A phenylalanine lies exposed on a strand of the target, the protein component of ribonuclease P from Clostridiaceae, amid a surface rich in lysine. The binder is a nanobody directed at this surface. Every structure and binding effect described here is a computed prediction, not a measurement.

Target sequence: MKETLRLRDKKVFGRIYKKGSSLANKYLVLFFMKNDLDVNRVGFIASKKVGKSTVRNRARRLMKESFRKFEIQLEKGYDIVIIARKNIVDVSGNDVDKAMKHALKKSKLLK

Starting nanobody, numbered sequentially along the chain: QVQLVESGGGSVQPGESLRLSCQASGRSFDDISMAWYRQAPGKQRELVARIYEFGLPIYGDSAWGRFTISRDNTRNTVYLQMTSLNVEDTAVYYCNGVYYDDDDGGKLYDYWGRGTQVTVSS

A model of the two together, with the target as the first chain:
Amino acid sequence: MKETLRLRDKKVFGRIYKKGSSLANKYLVLFFMKNDLDVNRVGFIASKKVGKSTVRNRARRLMKESFRKFEIQLEKGYDIVIIARKNIVDVSGNDVDKAMKHALKKSKLLK
Amino acid sequence: QVQLVESGGGSVQPGESLRLSCQASGRSFDDISMAWYRQAPGKQRELVARIYEFGLPIYGDSAWGRFTISRDNTRNTVYLQMTSLNVEDTAVYYCNGVYYDDDDGGKLYDYWGRGTQVTVSS
């Protein structure tokens, strides 16, 4: 449980996109930036490129559930935005877990 | 296969603007992350701007606040609008396209154009 807060503020998203770092793979793009807190904040985004609202909701849920598996291993003090790519619609949670681990590890967010 | 052809380079004076275009050939343009890189003489190639297939742009430090990347998927084209140009912007500008093939960052497409010269001098 969770020290990670949900990030919903569009102004914070904008700053992360503009000033933060990013990593991409087949299923997702991870954006991250150090924050002034001692906790992480995370947002999950699925654009219209991913599909209709039910498909987008599933994509966000897959990423959210996958992210939770790594939460205890995360460095603290980051704002994180994870964006679903179109290819995520056809895969299982295991495929998303591999992509999530790749992004978090390459970002040096995993301890 | 994807081929990328840049255009719109040229010589301008400091403070002026240029718009670069990159025409892609290929039916998968919609799914490709597009970018502009530049390389000045004696320097390493650096990211100027990237625009993901879902429309989100990001900018390198040198471009922040002055350049705008955009894409037109109906024309298979990516643009770089450059304003307030200065001498340090003199470089060859390269179009780049990337598509990832697996979940550990492998690339199916990593294509580069031949580049277009931008020269800023008085």

That phenylalanine, F31, forms a hydrophobic patch with the target's Y17, V29 and I83, which the binder covers with CDR2. Binder CDR1 faces the target's K49 and K86, while CDR3 runs along target residues A24 to Y27 and reaches the helix bearing D95, K98, A99 and H102.

## Mutant 1: D31->Y

The binder's D31, in CDR1, forms salt bridges with target K49 and K86. D31->Y is expected to weaken binding. The mutant cannot be placed reliably on the target, so its contacts are unknown, but a neutral ring probably suits these lysines less than a carboxylate does. The starting design remains the running best.

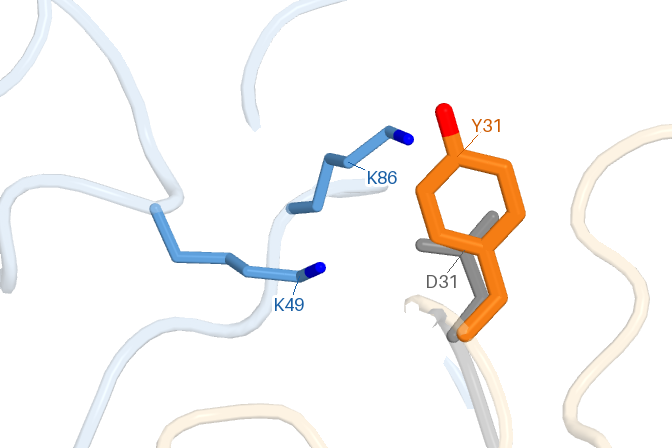
D31->Y laid onto the earlier pose near target K49 and K86, with the old side chain gray, the new one orange and target residues blue. Only one of the repeated predictions is pictured each time, with dashes for its possible hydrogen bonds; the text counts only contacts that most of the models share.

## Mutant 2: G106->V

G106, in binder CDR3, has no lasting contact with the target. The G106->V mutation boosts predicted affinity and is carried forward. Valine rests against target H102, and binder Y100, D102 and G105 gain contacts with target K26. Binder D31 loses its salt bridge to target K86, and binder Y52 lets go of target S22 and F31. A side chain here may both cover the histidine and steady a flexible loop.

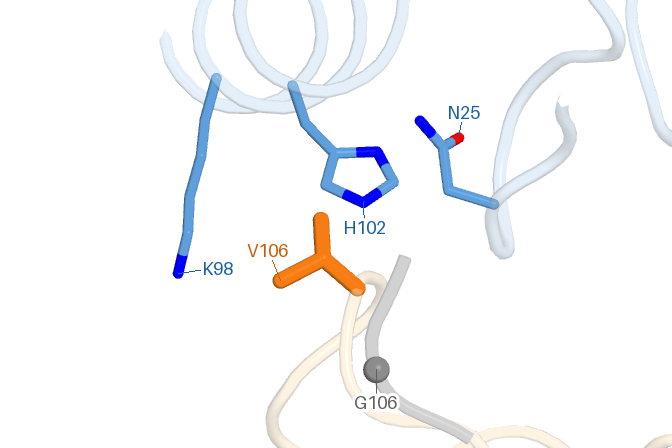
G106->V near target N25, K98 and H102, with the old binder laid onto the new pose.

## Mutant 3: L108->P

L108 lies further along binder CDR3, without consistent target contact. On this binder, L108->P is predicted to give tighter binding, and it joins the running best. Proline makes no consistent contact either, and binder D102 loses a backbone hydrogen bond to target K26. The contacts do not explain the gain, though proline may stiffen the loop usefully.

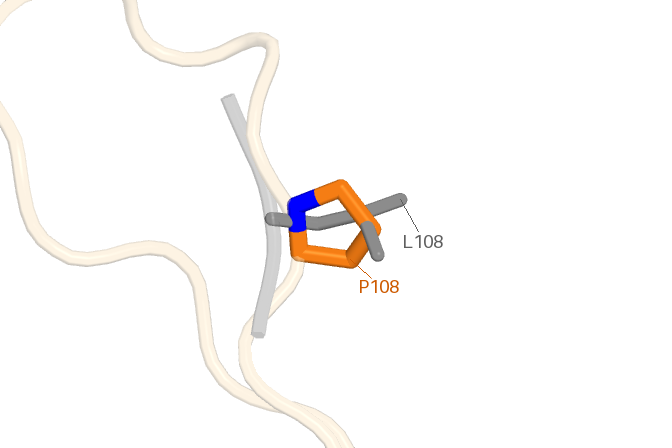
L108->P, with no target residue close enough to draw.

## Mutant 4: G105->I

The binder's G105 shares a backbone-to-backbone hydrogen bond with target K26. With G105->I in place, computed binding rises, and the mutation is kept. Isoleucine preserves that bond and nestles against target K26, Y27, K98 and A99, while binder E53 gains contact with target K49. The side chain probably fills a nonpolar recess between loop and helix that glycine leaves empty.

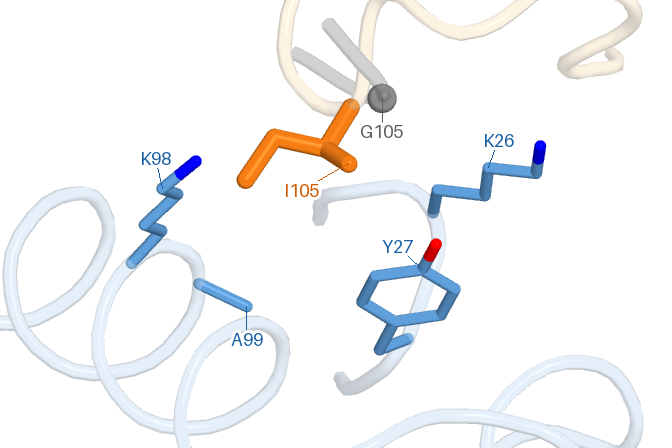
G105->I among target K26, Y27, K98 and A99.

## Mutant 5: I58->Y/D102->E

In the binder, I58 of CDR2 leans on target F31, and D102 of CDR3 only grazes target K26. Checked in silico, I58->Y/D102->E looks like a major downgrade and is dropped. Y58 meets target S21 instead of F31, and E102 makes a backbone hydrogen bond with K26. Binder Y52 regains target S22 and F31, but binder F54 and W64 lose target K49 and K18, respectively. A disturbed CDR2 fit is plausible, although the two mutations cannot be separated.

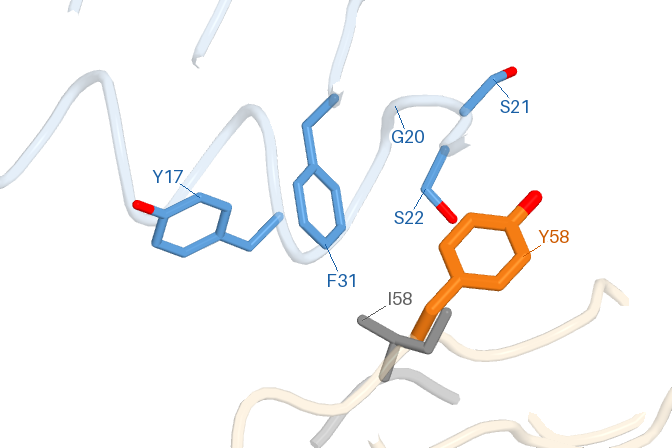
I58->Y near target Y17, S21, S22 and F31.

## Mutant 6: S33->I

S33, in binder CDR1, just brushes target R85. The S33->I variant, modelled with the target, seems no different as a binder and is not retained. Isoleucine lies against R85, and binder Y52 and I58 gain target F31 and Y17, respectively. At target K49, binder D30 trades a backbone hydrogen bond for a salt bridge and binder E53 loses contact. These gains and losses may cancel.

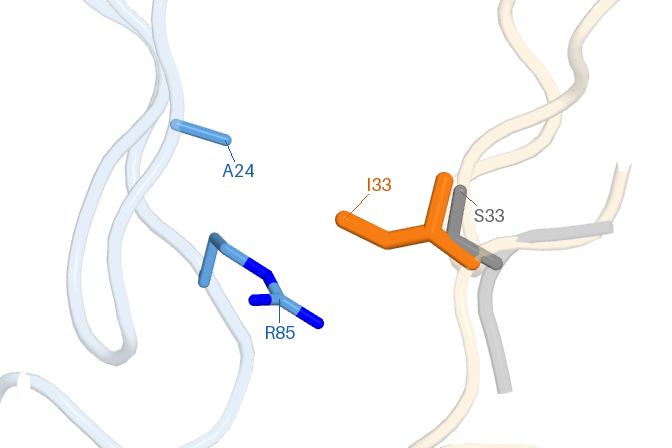
S33->I beside target A24 and R85.

## Mutant 7: P57->E/Y109->H

Neither P57 in binder CDR2 nor Y109 in CDR3 touches the target consistently. P57->E/Y109->H is expected to improve binding, and both mutations enter the running best. The new residues also stay clear of the target, while binder I105 shifts some side-chain contact from target K26 to D95. Added negative charge near a basic protein or altered loop shape might help, but the contacts offer little explanation and neither mutation can be credited alone.

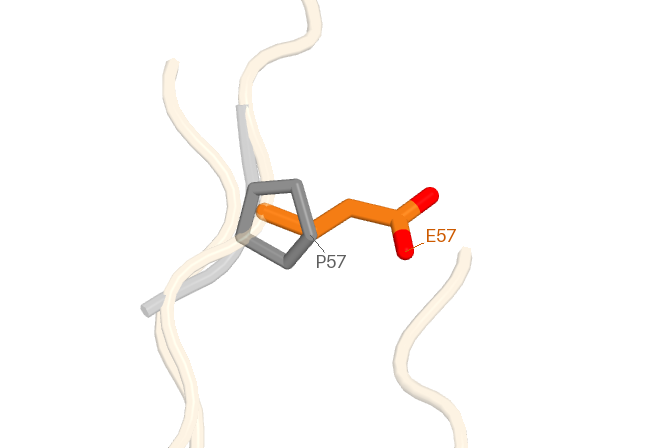
P57->E, with no target residue within drawing range.

## Mutant 8: D101->E

The binder's D101, in CDR3, makes a backbone hydrogen bond with target K26. The D101->E mutation leaves predicted affinity about where it was, so D101 stays. Glutamate keeps the same bond and charge, and its extra length apparently finds nothing more to engage.

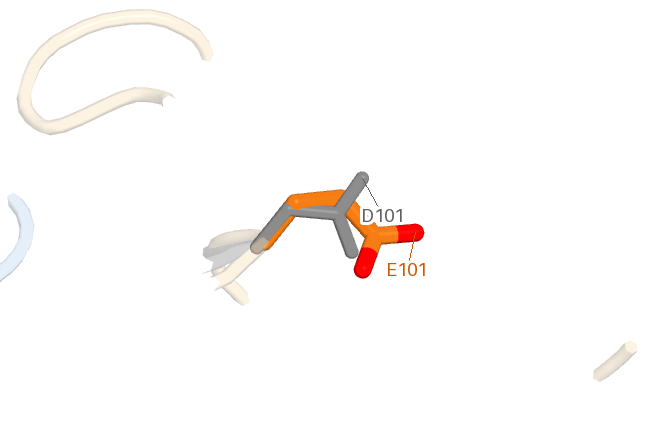
D101->E, with no target residue near enough to be shown.

## Mutant 9: V106->E

Binder V106 rests against target H102. With V106->E, the nanobody is predicted to bind much like the running best, which keeps valine. Glutamate also lies against H102. Binder Y52 gains target F31, binder I105 shifts from target D95 back toward K26, and binder D101 loses its hydrogen bond to K26. This position seems to benefit from a side chain without needing a hydrophobic one.

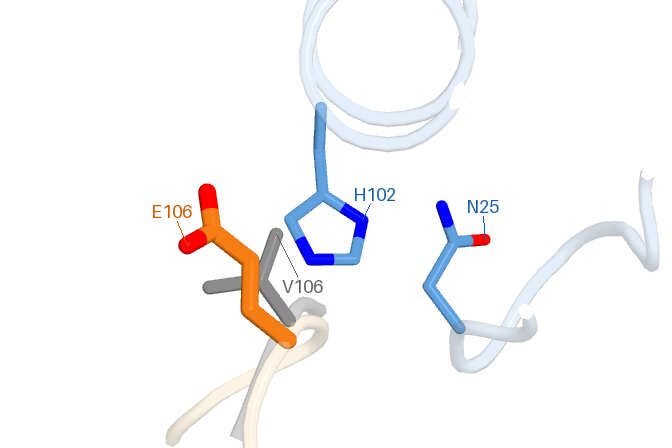
V106->E next to target N25 and H102.

## Mutant 10: I105->M

Binder I105 contacts target N25, Y27, D95 and A99 and holds the backbone bond to K26. With I105->M in place, computed binding stays level, and isoleucine is retained. Methionine keeps the bond and most of these neighbours, exchanging N25 for K98, while binder Y52 gains target F31. A nonpolar chain of similar size appears to fill the recess equally well.

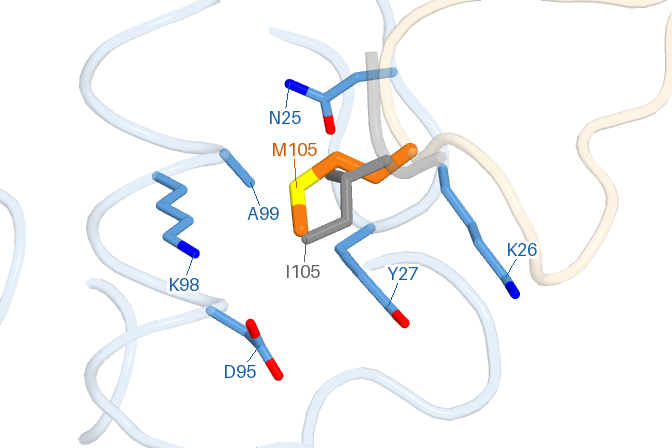
I105->M surrounded by target N25, K26, Y27, D95, K98 and A99.

## Mutant 11: Y100->W

Y100, in binder CDR3, hydrogen-bonds to the backbone of target A24 and lies along N25 and K26. Checked in silico, Y100->W looks like a wash and is not adopted. Tryptophan gives up the hydrogen bond but covers target A24, N25, K26 and R85. Binder D31 gains a salt bridge to target K49, and binder Y52 gains target F31. The broader ring may make up for the lost bond.

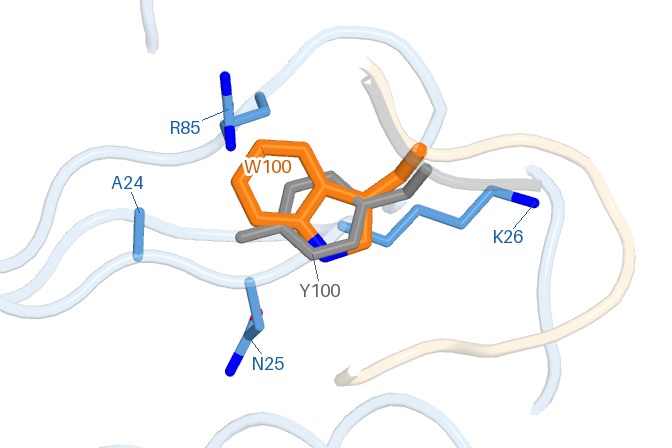
Y100->W against target A24, N25, K26 and R85.

## Mutant 12: Y100->R

Binder Y100 again starts from its contacts with target A24, N25 and K26. The Y100->R variant, modelled with the target, seems a far weaker binder and is discarded. No dependable pose emerges. Since tryptophan is tolerated, the likely problems are the missing aromatic ring and a positive charge close to target K26 and R85.

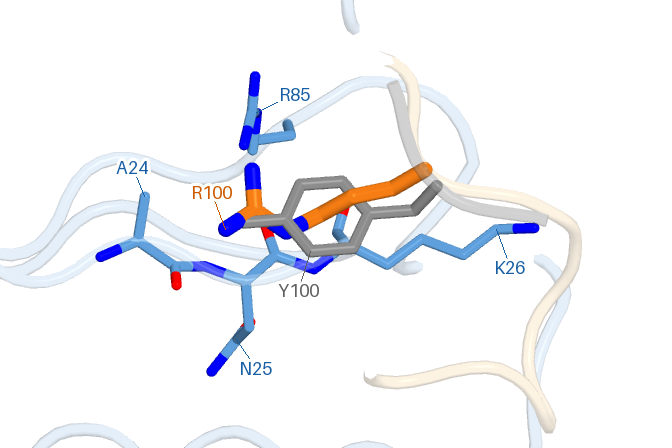
Y100->R laid onto the earlier pose near target A24, N25, K26 and R85.

## Mutant 13: F54->Y/V106->L

Binder F54, in CDR2, sits against target V29, S47 and I83, and binder V106 against target H102. F54->Y/V106->L is expected to weaken binding severely and is set aside. The mutant has no trustworthy position on the target. The added hydroxyl may fit poorly into the hydrophobic patch, but leucine could also contribute.

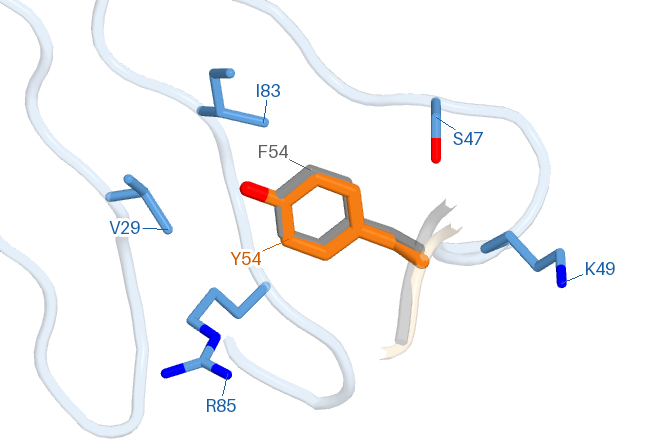
F54->Y near target V29, S47, K49, I83 and R85.

## Mutant 14: F54->W/Y100->Q

The binder's F54 contacts target V29, S47 and I83, while its Y100 engages target A24, N25 and K26. The F54->W/Y100->Q mutation pair heavily compromises predicted affinity and is not kept. Again the placement is uncertain. Tryptophan may be too large for its site, and glutamine removes the ring at position 100; either could account for the loss.

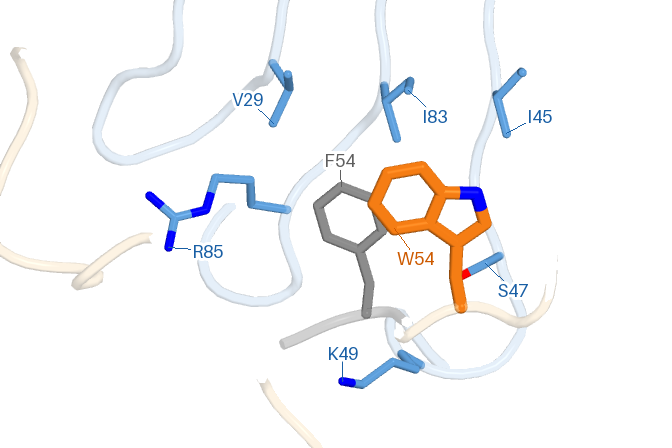
F54->W near target V29, I45, S47, I83 and R85.

## Mutant 15: D30->Y/I105->F

Binder D30, in CDR1, forms a salt bridge with target K49, and binder I105 occupies the recess by target Y27 and A99. Carrying D30->Y/I105->F, the nanobody is predicted to bind more loosely, so the running best stands. Y30 loses the salt bridge and only skims target K86. F105 keeps the backbone bond and contacts target N25, K26, Y27, K98 and A99. The lost charge pair is a plausible cause, although phenylalanine's bulk is not ruled out.

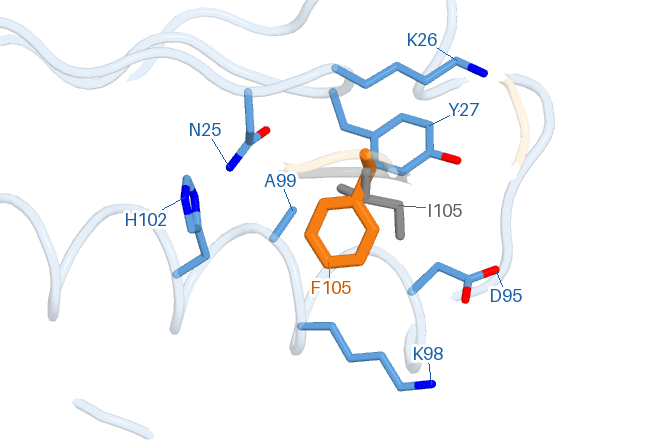
I105->F among target N25, K26, Y27, K98 and A99.

## Mutant 16: F54->Y/V106->Y

Binder F54 again begins against target V29, S47 and I83, and binder V106 against target H102. With F54->Y/V106->Y in place, computed binding falls steeply, and neither mutation is kept. Y54 still contacts V29 and I83 and makes a backbone hydrogen bond with S47, while Y106 rests on H102. Binder D101 loses its bond to target K26, among other small rearrangements. These contacts hardly explain so large a drop. Every mutant replacing F54 fares very poorly, which suggests a tight fit there, but each carries a second mutation.

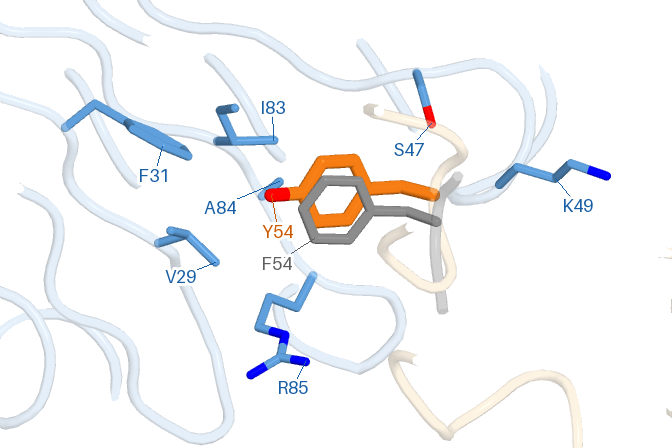
F54->Y near target V29, F31, S47, I83 and R85.

## The overall best design

The best design is mutant 7, which carries P57->E/G105->I/G106->V/L108->P/Y109->H. It is predicted to bind far better than the starting nanobody, with a confidently modelled interface.

Final sequence: QVQLVESGGGSVQPGESLRLSCQASGRSFDDISMAWYRQAPGKQRELVARIYEFGLEIYGDSAWGRFTISRDNTRNTVYLQMTSLNVEDTAVYYCNGVYYDDDDIVKPHDYWGRGTQVTVSS

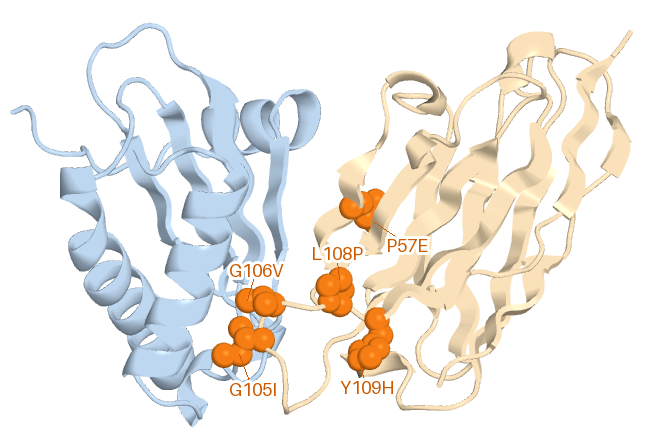
The final complex, with the target pale blue, the binder pale orange and side chains that differ from the start as orange spheres.

## What the target wants

The predictions favor nonpolar cover for the target's Y17, V29, F31 and I83, supplied by binder Y52, F54, L56 and I58, with framework W64 against target K18. They also favor acidic partners for the basic rim: binder D30, D31, E53 and D102 pair with target K49, K86, R85 and K26, respectively.

In CDR3, the modelled interface rests on backbone hydrogen bonds to target K26, an aromatic residue at binder position 100, and isoleucine or methionine at 105. Valine or glutamate serves at 106 against target H102. Away from the interface, the predictions favor P108 and the E57/H109 pair, for reasons that remain unclear.

They argue against arginine at binder position 100, tyrosine in place of D31, and a return to glycine at 105 or 106. Replacing binder D30, F54 or I58 with tyrosine, or F54 with tryptophan, also looks risky, though that evidence comes only from double mutants.